Substitutions in an antibody Fv against a GmrSD domain protein

The target is the GmrSD restriction endonucleases C-terminal domain-containing protein from Alistipes putredinis: MEKLHSPSVTSIYNDLQIEHIYLNTPKNGSIPLEFLSEEEYYSYVYRLGNVTLIESMINQAVNNYNDLSTDQWFYDKQSEYGKSSVCLTKLLDSKFYIGVNTALNRFKNDFQYNFTGWNKSSVEARQKILLELVFDTWRINDLRLDRVK

The starting Fv, numbered sequentially along each chain: VH: DVQLQESGPSLVKPSQTLSLTCSVTGDSISGKYWSWIRKFPGNRLEYMGYVRINGNAYYNPSLKSRISITRDTSKNQYYLDLNSVTTEDTATYYCANSNLQYWGQGTLVTVSA VL: DIVLTQSPATLSVTPGNSVSLSCRASQSINNSLHWYQQKSHESPRLLIKYASKLHSGIPSRFSGSGSGTDFTLSINSVETEDFGMYFCQQGYGRHLTFGGGTKLEIK

The two are predicted to dock like this:
């Protein structure tokens, strides 16, 4: 996080865009049937677990897969996510894993970061993992923020 | 309301290409996925694949070498091509929207010499 | 591929009685199981989405239950218009599959 200070690093971050895995504005006006209401749907859309950073070219590609009325949209997006250099986005592609013991393999195993589909529980699970990473990074007096009294 | 209608030949000879059209009314095919399904004699349903928002497609692995699904957004139509057909491809063919809520009426295609 | 096994293959019922149709998946599909009706010479008609969500316009005598691998479609007080084929379909896997169907016929 704090390691990126150069002008070339700033150019890399200017290429990154916010991807809502569940769309902020569903194209066909329909929300997935697993949600009881639009209010519930948007409560998941805005969760940390539902957002990620991706390169502009990959973001353009994933726009072709934003039909949420089917369960197949996430499979289609995963292949594009796997092209990202942003680790948390790359690892959303759960189906392909090339066989060396790497930091990526250790992260997936240590955090159970493996999503074979996208639903409410996926958003909740990813959010829990992201919060653990945030609290491990951001501390007051060497204590995590969720444990400060 | 969304309506889908299949059209094409009812009889195709073995080794030829089966070509079907789905005409969609009441909605634009742009910005959505669109599917093909077939039902064999004996009531077995098989999902064949879909065309995506950018016009590329996903295919059932069992058909991958023989199937093509394409679209023409200016005509609001999408298409099925199935190459090198055999009598085992005799079925009723359906087009459907992405969540399989709206189906065409189906068209029986018989493959025989 | 995820195999859906429907039972019974044929179910005979007197109108007014209730029935249950079974669909079993070869692996867990969570709640990603959908039910369709197909009458003679008609296209499939969506009844139930996501195991238990009644589709708009479907009579309330239809209901669905289950999760994981075992799913049930229930028809309370079968009407003569309900006779026909019933299919389950899973949307969980990369490749969508259908069950072999249950024929509901008059006893």
């Amino acid at each position: 996080m704090e390691k990126l200070h150069s002008p070339s690093v700033t150019s890399i971050y200017n290429d990154l865009q916010i991807e809502h895995i569940y769309l902020n504005t569903p194209k066909n006006g329909s929300i997935p049937l697993e949600f009881l209401s639009e209010e519930e749907y948007y409560s998941y859309v805005y969760r940390l677990g539902n957002v990620t950073l991706i390169e502009s070219m990959i973001n353009q590609a994933v726009n072709n897969y934003n039909d949420l009325s089917t369960d197949q949209w996430f499979y289609d997006k995963q292949s594009e996510y796997g092209k990202s250099s942003v680790c948390l986005t790359k690892l959303l592609d759960s189906k392909f894993y090339i066989g060396v013991n790497t930091a990526l393999n250790r992260f997936k195993n240590d955090f159970q970061y493996n999503f074979t589909g996208w639903n409410k529980s996926s958003v909740e699970a990813r959010q829990k993992i992201l919060l653990e990473l945030v609290f491990d990074t951001w501390r007051i007096n060497d204590l995590r923020l969720d444990r400060v009294k | 309301d969304v309506q889908l209608q299949e059209s094409g030949p009812s009889l195709v000879k073995p080794s030829q290409t089966l070509s079907l059209t789905c005409s969609v009314t009441g909605d634009s095919i742009s910005g959505k996925y669109w599917s093909w399904i077939r039902k064999f004699p004996g009531n077995r349903l098989e999902y064949m694949g879909y065309v995506r928002i950018n016009g590329n497609a996903y295919y059932n692995p069992s058909l991958k070498s023989r199937i093509s699904i394409t679209r023409d957004t200016s005509k609001n139509q999408y298409y099925l091509d199935l190459n090198s057909v055999t009598t085992e491809d005799t079925a009723t063919y359906y087009c459907a929207n992405s969540n399989l809520q709206y189906w065409g009426q189906g068209t029986l295609v018989t493959v025989s010499a | 591929d995820i195999v859906l096994t429907q039972s019974p293959a044929t179910l005979s019922v007197t109108p007014g009685n209730s029935v249950s149709l079974s669909c079993r998946a070869s692996q867990s599909i969570n709640n990603s199981l959908h039910w369709y009706q197909q009458k003679s010479h008609e296209s499939p008609r969506l009844l139930i989405k996501y195991a238990s969500k009644l589709h708009s316009g479907i009579p309330s005598r239809f209901s669905g239950s289950g999760s994981g691998t075992d799913f049930t479609l229930s028809i309370n007080s079968v009407e003569t218009e309900d006779f026909g084929m019933y299919f389950c379909q899973q949307g969980y896997g990369r490749h969508l599959t259908f069950g072999g169907g249950t024929k509901l016929e008059i006893k």

All structures and binding outcomes here are computer predictions, not measurements.

1. The first substitution is VL R94K. The CDR-L3 arginine hydrogen bonds to target Q72, rests against Y75 and forms a salt bridge with D76. With lysine in its place, predicted affinity falls sharply, and the model cannot place the Fv reliably. Lysine keeps the charge, so the broad guanidinium group probably matters for reaching several partners at once. The starting design remains the parent.

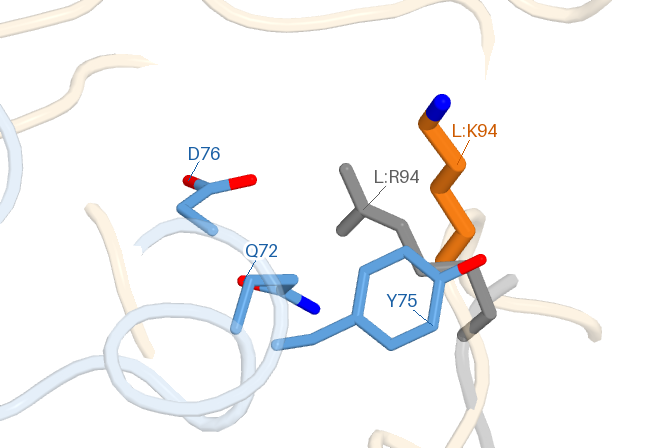
VL R94K beside target Q72, Y75 and D76, with the old side chain gray, the new one orange and target residues blue. The close-ups each come from a single predicted structure, whose polar contacts are dashed; the text counts only contacts that most of the models share.

2. This step pairs VH Y50N with VL G93T. The tyrosine lies against target Q72 and D76 and hydrogen bonds to D76, while the glycine backbone bonds to Q72. Modelled with the target, the variant seems a much weaker binder. No dependable binding mode emerges. Asparagine may be too short to reach D76, but either substitution could be responsible.

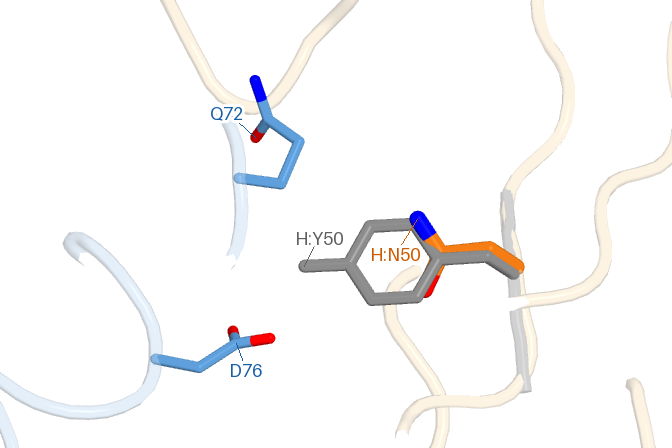
VH Y50N, overlaid on the parent's pose, with target Q72 and D76.

3. Next come VH I53N and VL H34N. The isoleucine sits against target N64 and Y65, and the histidine has no consistent contact. Predicted affinity ends up far below the parent's, with the pose uncertain. Losing nonpolar contact with Y65 could hurt, as could disturbing CDR-L1.

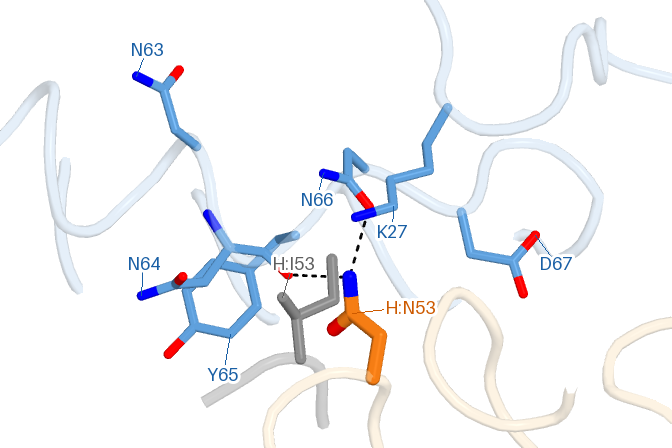
VH I53N near target N64, Y65 and N66.

4. VH R52K is combined with VL S32G. The arginine leans on target Y65 and forms a salt bridge with D76, and the serine hydrogen bonds to D71. Computed affinity holds roughly steady, so the parent stays. Lysine keeps the arginine's contacts, while glycine gives up the bond to D71. The likely reading is that another long cation serves at VH 52 and the serine adds little, though opposing effects could cancel.

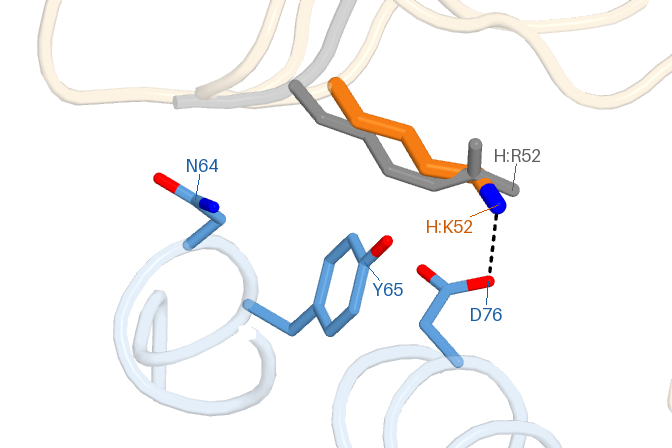
VH R52K with target N64, Y65 and D76.

5. VH R52L replaces the same arginine, the neighbour of target Y65 and D76, on its own. The modelled variant appears to bind far more weakly and has no trustworthy placement. Leucine offers hydrocarbon for Y65 but nothing for the D76 carboxylate. Together with step 4, this suggests that the positive charge is important.

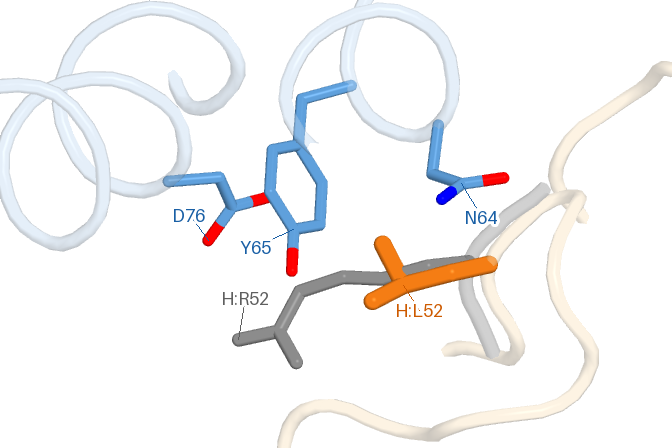
VH R52L, overlaid on the parent's pose, with target N64, Y65 and D76.

6. VH N99L changes a CDR-H3 asparagine that rests on target S69. Expected affinity stands below the parent's, and the model is unsure of the complex. A nonpolar side chain may fit poorly beside this polar target loop.

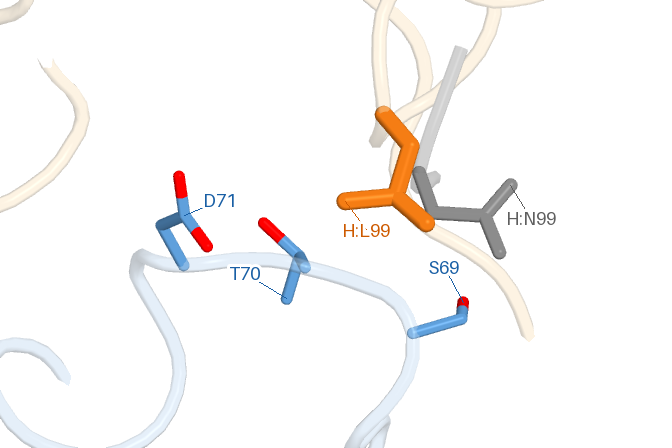
VH N99L beside target S69, T70 and D71.

7. The substitutions are VH Y33F and VL K53V. The tyrosine contacts target Y65, D67 and D76, bonding to D67 through its backbone and to D76 through its hydroxyl. The lysine only grazes target L33 and L36. Predicted affinity drops, and the pose becomes unreliable. The missing hydroxyl is a plausible cause, but the valine may contribute.

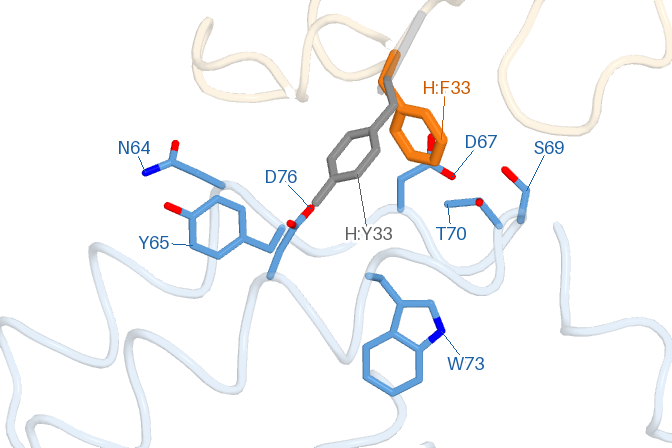
VH Y33F, overlaid on the parent's pose, with target Y65, D67 and D76.

8. VH I53V comes with VL L96I. The isoleucine touches target N64 and Y65, and the leucine touches Q72. In the model this variant looks like a much weaker binder, without a settled orientation. Both substitutions are conservative, so exact length or branching may matter at one or both positions.

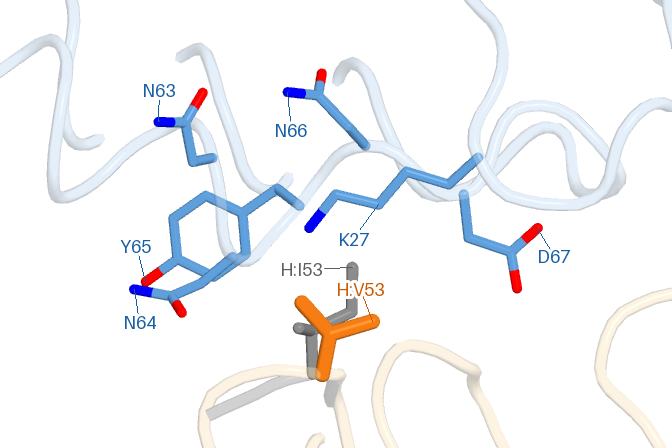
VH I53V, overlaid on the parent's pose, near target N64, Y65 and N66.

9. This step makes VL K53R and VL Y92G. The lysine brushes target L33 and L36, while the tyrosine hydrogen bonds to T116 and, through its backbone, to Y75. Predicted affinity comes out above the parent's, and the variant becomes the new parent. The arginine bonds to the backbone of target L33, and glycine keeps the Y75 bond but loses T116. VL H34 also replaces VL S32 as a hydrogen bond partner of target D71. Arginine's reach may help, or removing the ring may let VL settle differently; the two cannot be separated here.

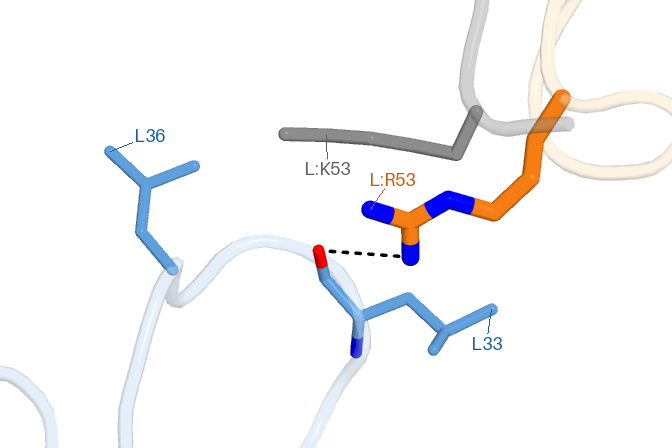
VL K53R with target L33 and L36.

10. VH S98K replaces a CDR-H3 serine that hydrogen bonds to target S69. Computed affinity falls steeply, and no credible pose is found. Although target D67 and D71 are nearby, there is probably too little room for lysine.

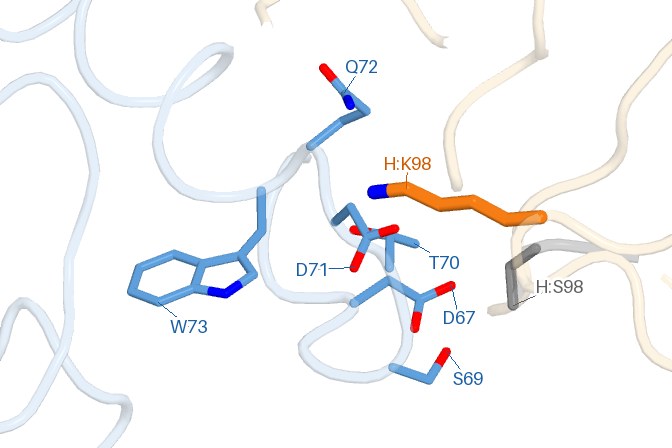
VH S98K, overlaid on the parent's pose, with target D67, S69, T70 and D71.

11. VL S32R changes a CDR-L1 serine that now makes no lasting contact with the target. The modelled variant seems a stronger binder and is carried forward. Arginine forms a salt bridge with target D71 and a hydrogen bond to the backbone of W118, while VL Y50 loses its bond to D71. A long cation likely gains by reaching partners that serine and glycine leave unused.

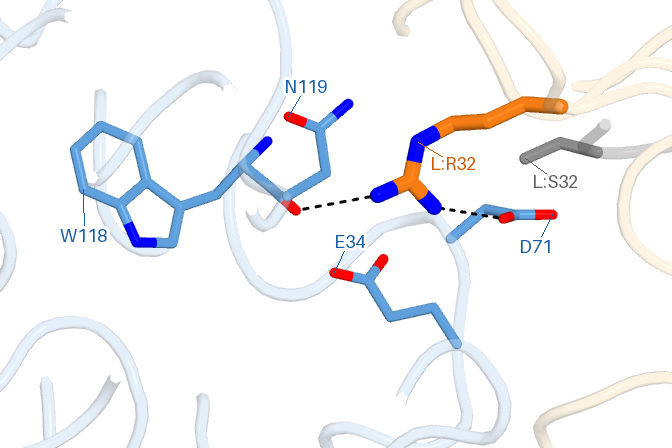
VL S32R with target E34, D71, W118 and N119.

12. VH Y33Q replaces the tyrosine that now touches target Y65, D67, T70 and D76 and bonds to both aspartates. Predicted affinity stands far below the parent's. Glutamine retains only the T70 contact. Elsewhere, VH I53 loses target N66 and VL K49 loses target L33. A flexible amide apparently cannot fill the ring's space or support the contacts around it.

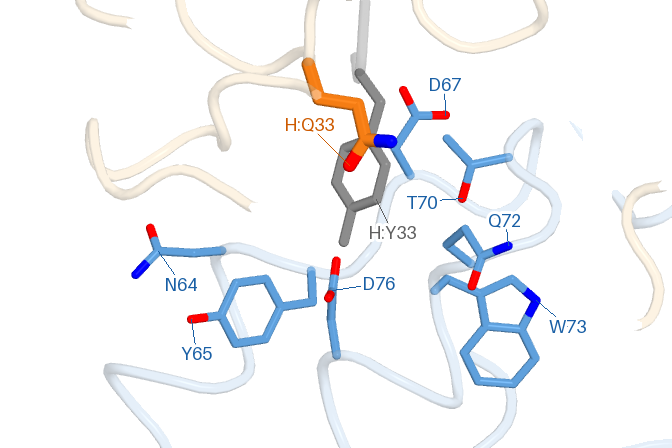
VH Y33Q among target Y65, D67, T70 and D76.

13. VL N30G removes a side chain that only skims target N119. Expected affinity is essentially unchanged, and the parent is kept. Glycine has no persistent contact, so this CDR-L1 position probably contributes little.

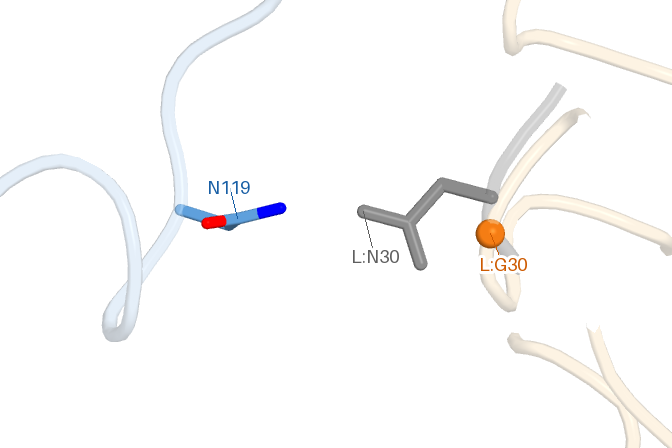
VL N30G near target N119.

14. VH Y50P is paired with VL K49E. The tyrosine contacts target Q72 and bonds to D76, and the framework lysine rests on target L33. The variant is modelled as a far weaker binder whose placement is in doubt. Proline loses the hydroxyl and may distort the strand, while glutamate adds negative charge near an acidic surface. Either could account for the result.

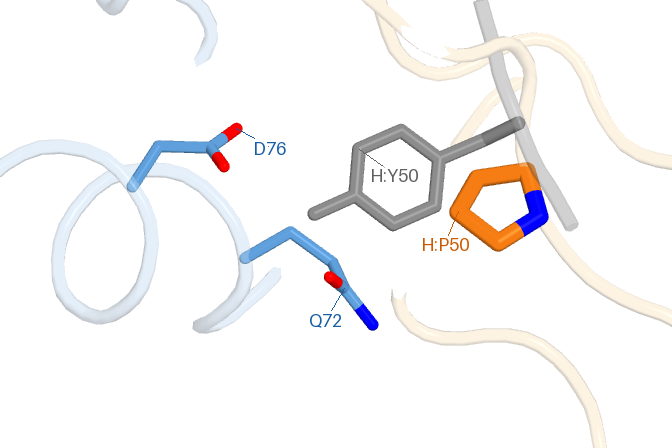
VH Y50P with target Q72 and D76.

15. VH Y33S comes with VH S98N. The tyrosine spans target Y65, D67, T70 and D76, and the serine here bonds to D67 and S69. Computed affinity lies well below the parent's, a large loss. The new serine bonds only to D67, while asparagine keeps the old serine's bonds and touches T70. VH Y50 loses its packing against target D76, and VH I53 loses N66. Given step 12, the missing ring is the likelier cause, though it is not isolated.

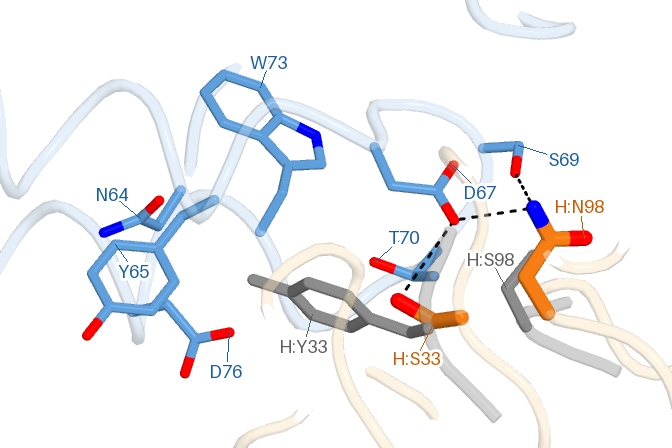
VH Y33S and VH S98N with target Y65, D67, S69, T70 and D76.

16. VH Y50S alone replaces the tyrosine lying against target Q72 and bonded to D76. Predicted affinity declines. Serine makes no stable contact, and new contacts from VH K32 and VH I53 to target D67 do not appear to compensate. The position probably needs tyrosine's bulk and reach, which asparagine and proline also lack.

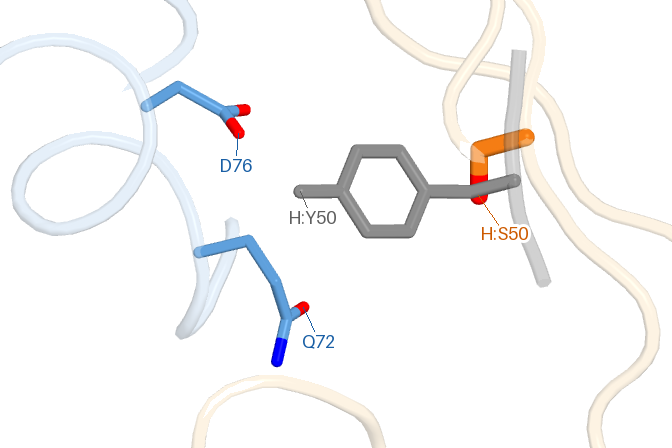
VH Y50S with target Q72 and D76.

17. VL G93E changes a CDR-L3 glycine that now has only marginal contact with target Y75. In complex with the target, the variant is predicted to bind more strongly and becomes the parent. Glutamate merely grazes target Q72 and Y75, and VH S98 loses its bond to target S69. These contacts do not explain the gain.

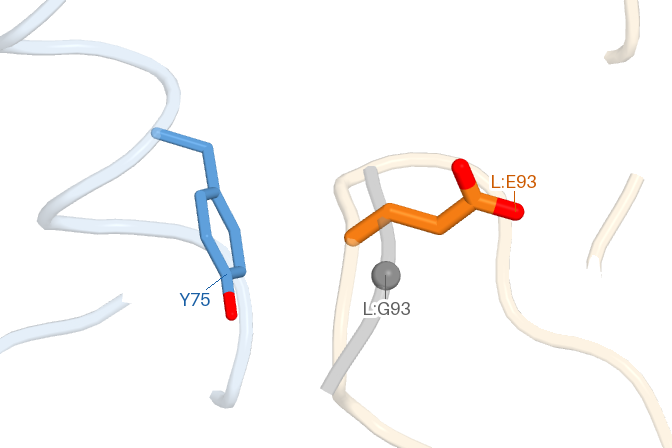
VL G93E near target Y75.

The best design carries VL S32R, K53R, Y92G and G93E, with VH unchanged. It is predicted to bind far better than the start, with moderate confidence in the modelled interface.

Its sequence is: VH: DVQLQESGPSLVKPSQTLSLTCSVTGDSISGKYWSWIRKFPGNRLEYMGYVRINGNAYYNPSLKSRISITRDTSKNQYYLDLNSVTTEDTATYYCANSNLQYWGQGTLVTVSA VL: DIVLTQSPATLSVTPGNSVSLSCRASQSINNRLHWYQQKSHESPRLLIKYASRLHSGIPSRFSGSGSGTDFTLSINSVETEDFGMYFCQQGGERHLTFGGGTKLEIK

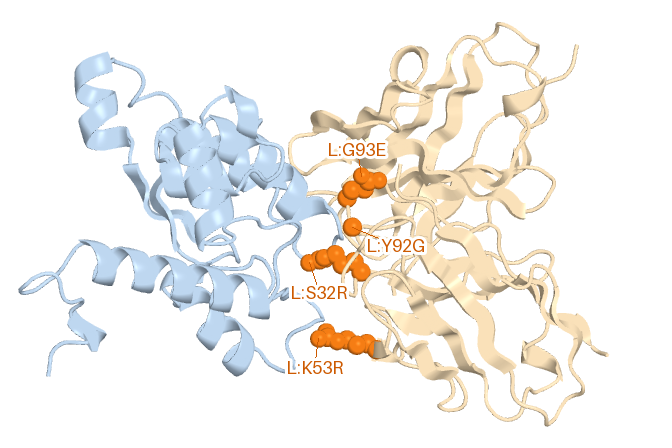
The final complex, with the target pale blue, the binder pale orange and side chains that differ from the start as orange spheres.

The predictions favor a binder that meets the target's aspartates with cations and hydrogen bond donors. Around target D76, that means tyrosines at VH 33 and VH 50, arginine at VL 94, and arginine or perhaps lysine at VH 52. Target D71 suits arginine at VL 32, with VL H34 and VL Q89 also bonding to it. Target D67 and S69 appear to prefer compact polar residues, as at VH S98 and VH N99.

Toward the edges, the predictions favor VL R53 reaching the target L33 backbone, in combination with VL G92, and glutamate at VL 93 for unclear reasons. VL N30 looks dispensable. VH I53, VL K49 and VL L96 are reasonable to keep, although they were changed only in pairs.

The substitutions to avoid, by these predictions, are those that remove the VH 33 or VH 50 ring, take the charge from VH 52, or put lysine at VH 98 or leucine at VH 99. Even lysine in place of VL R94 is predicted to be costly, so matching charge alone seems insufficient there.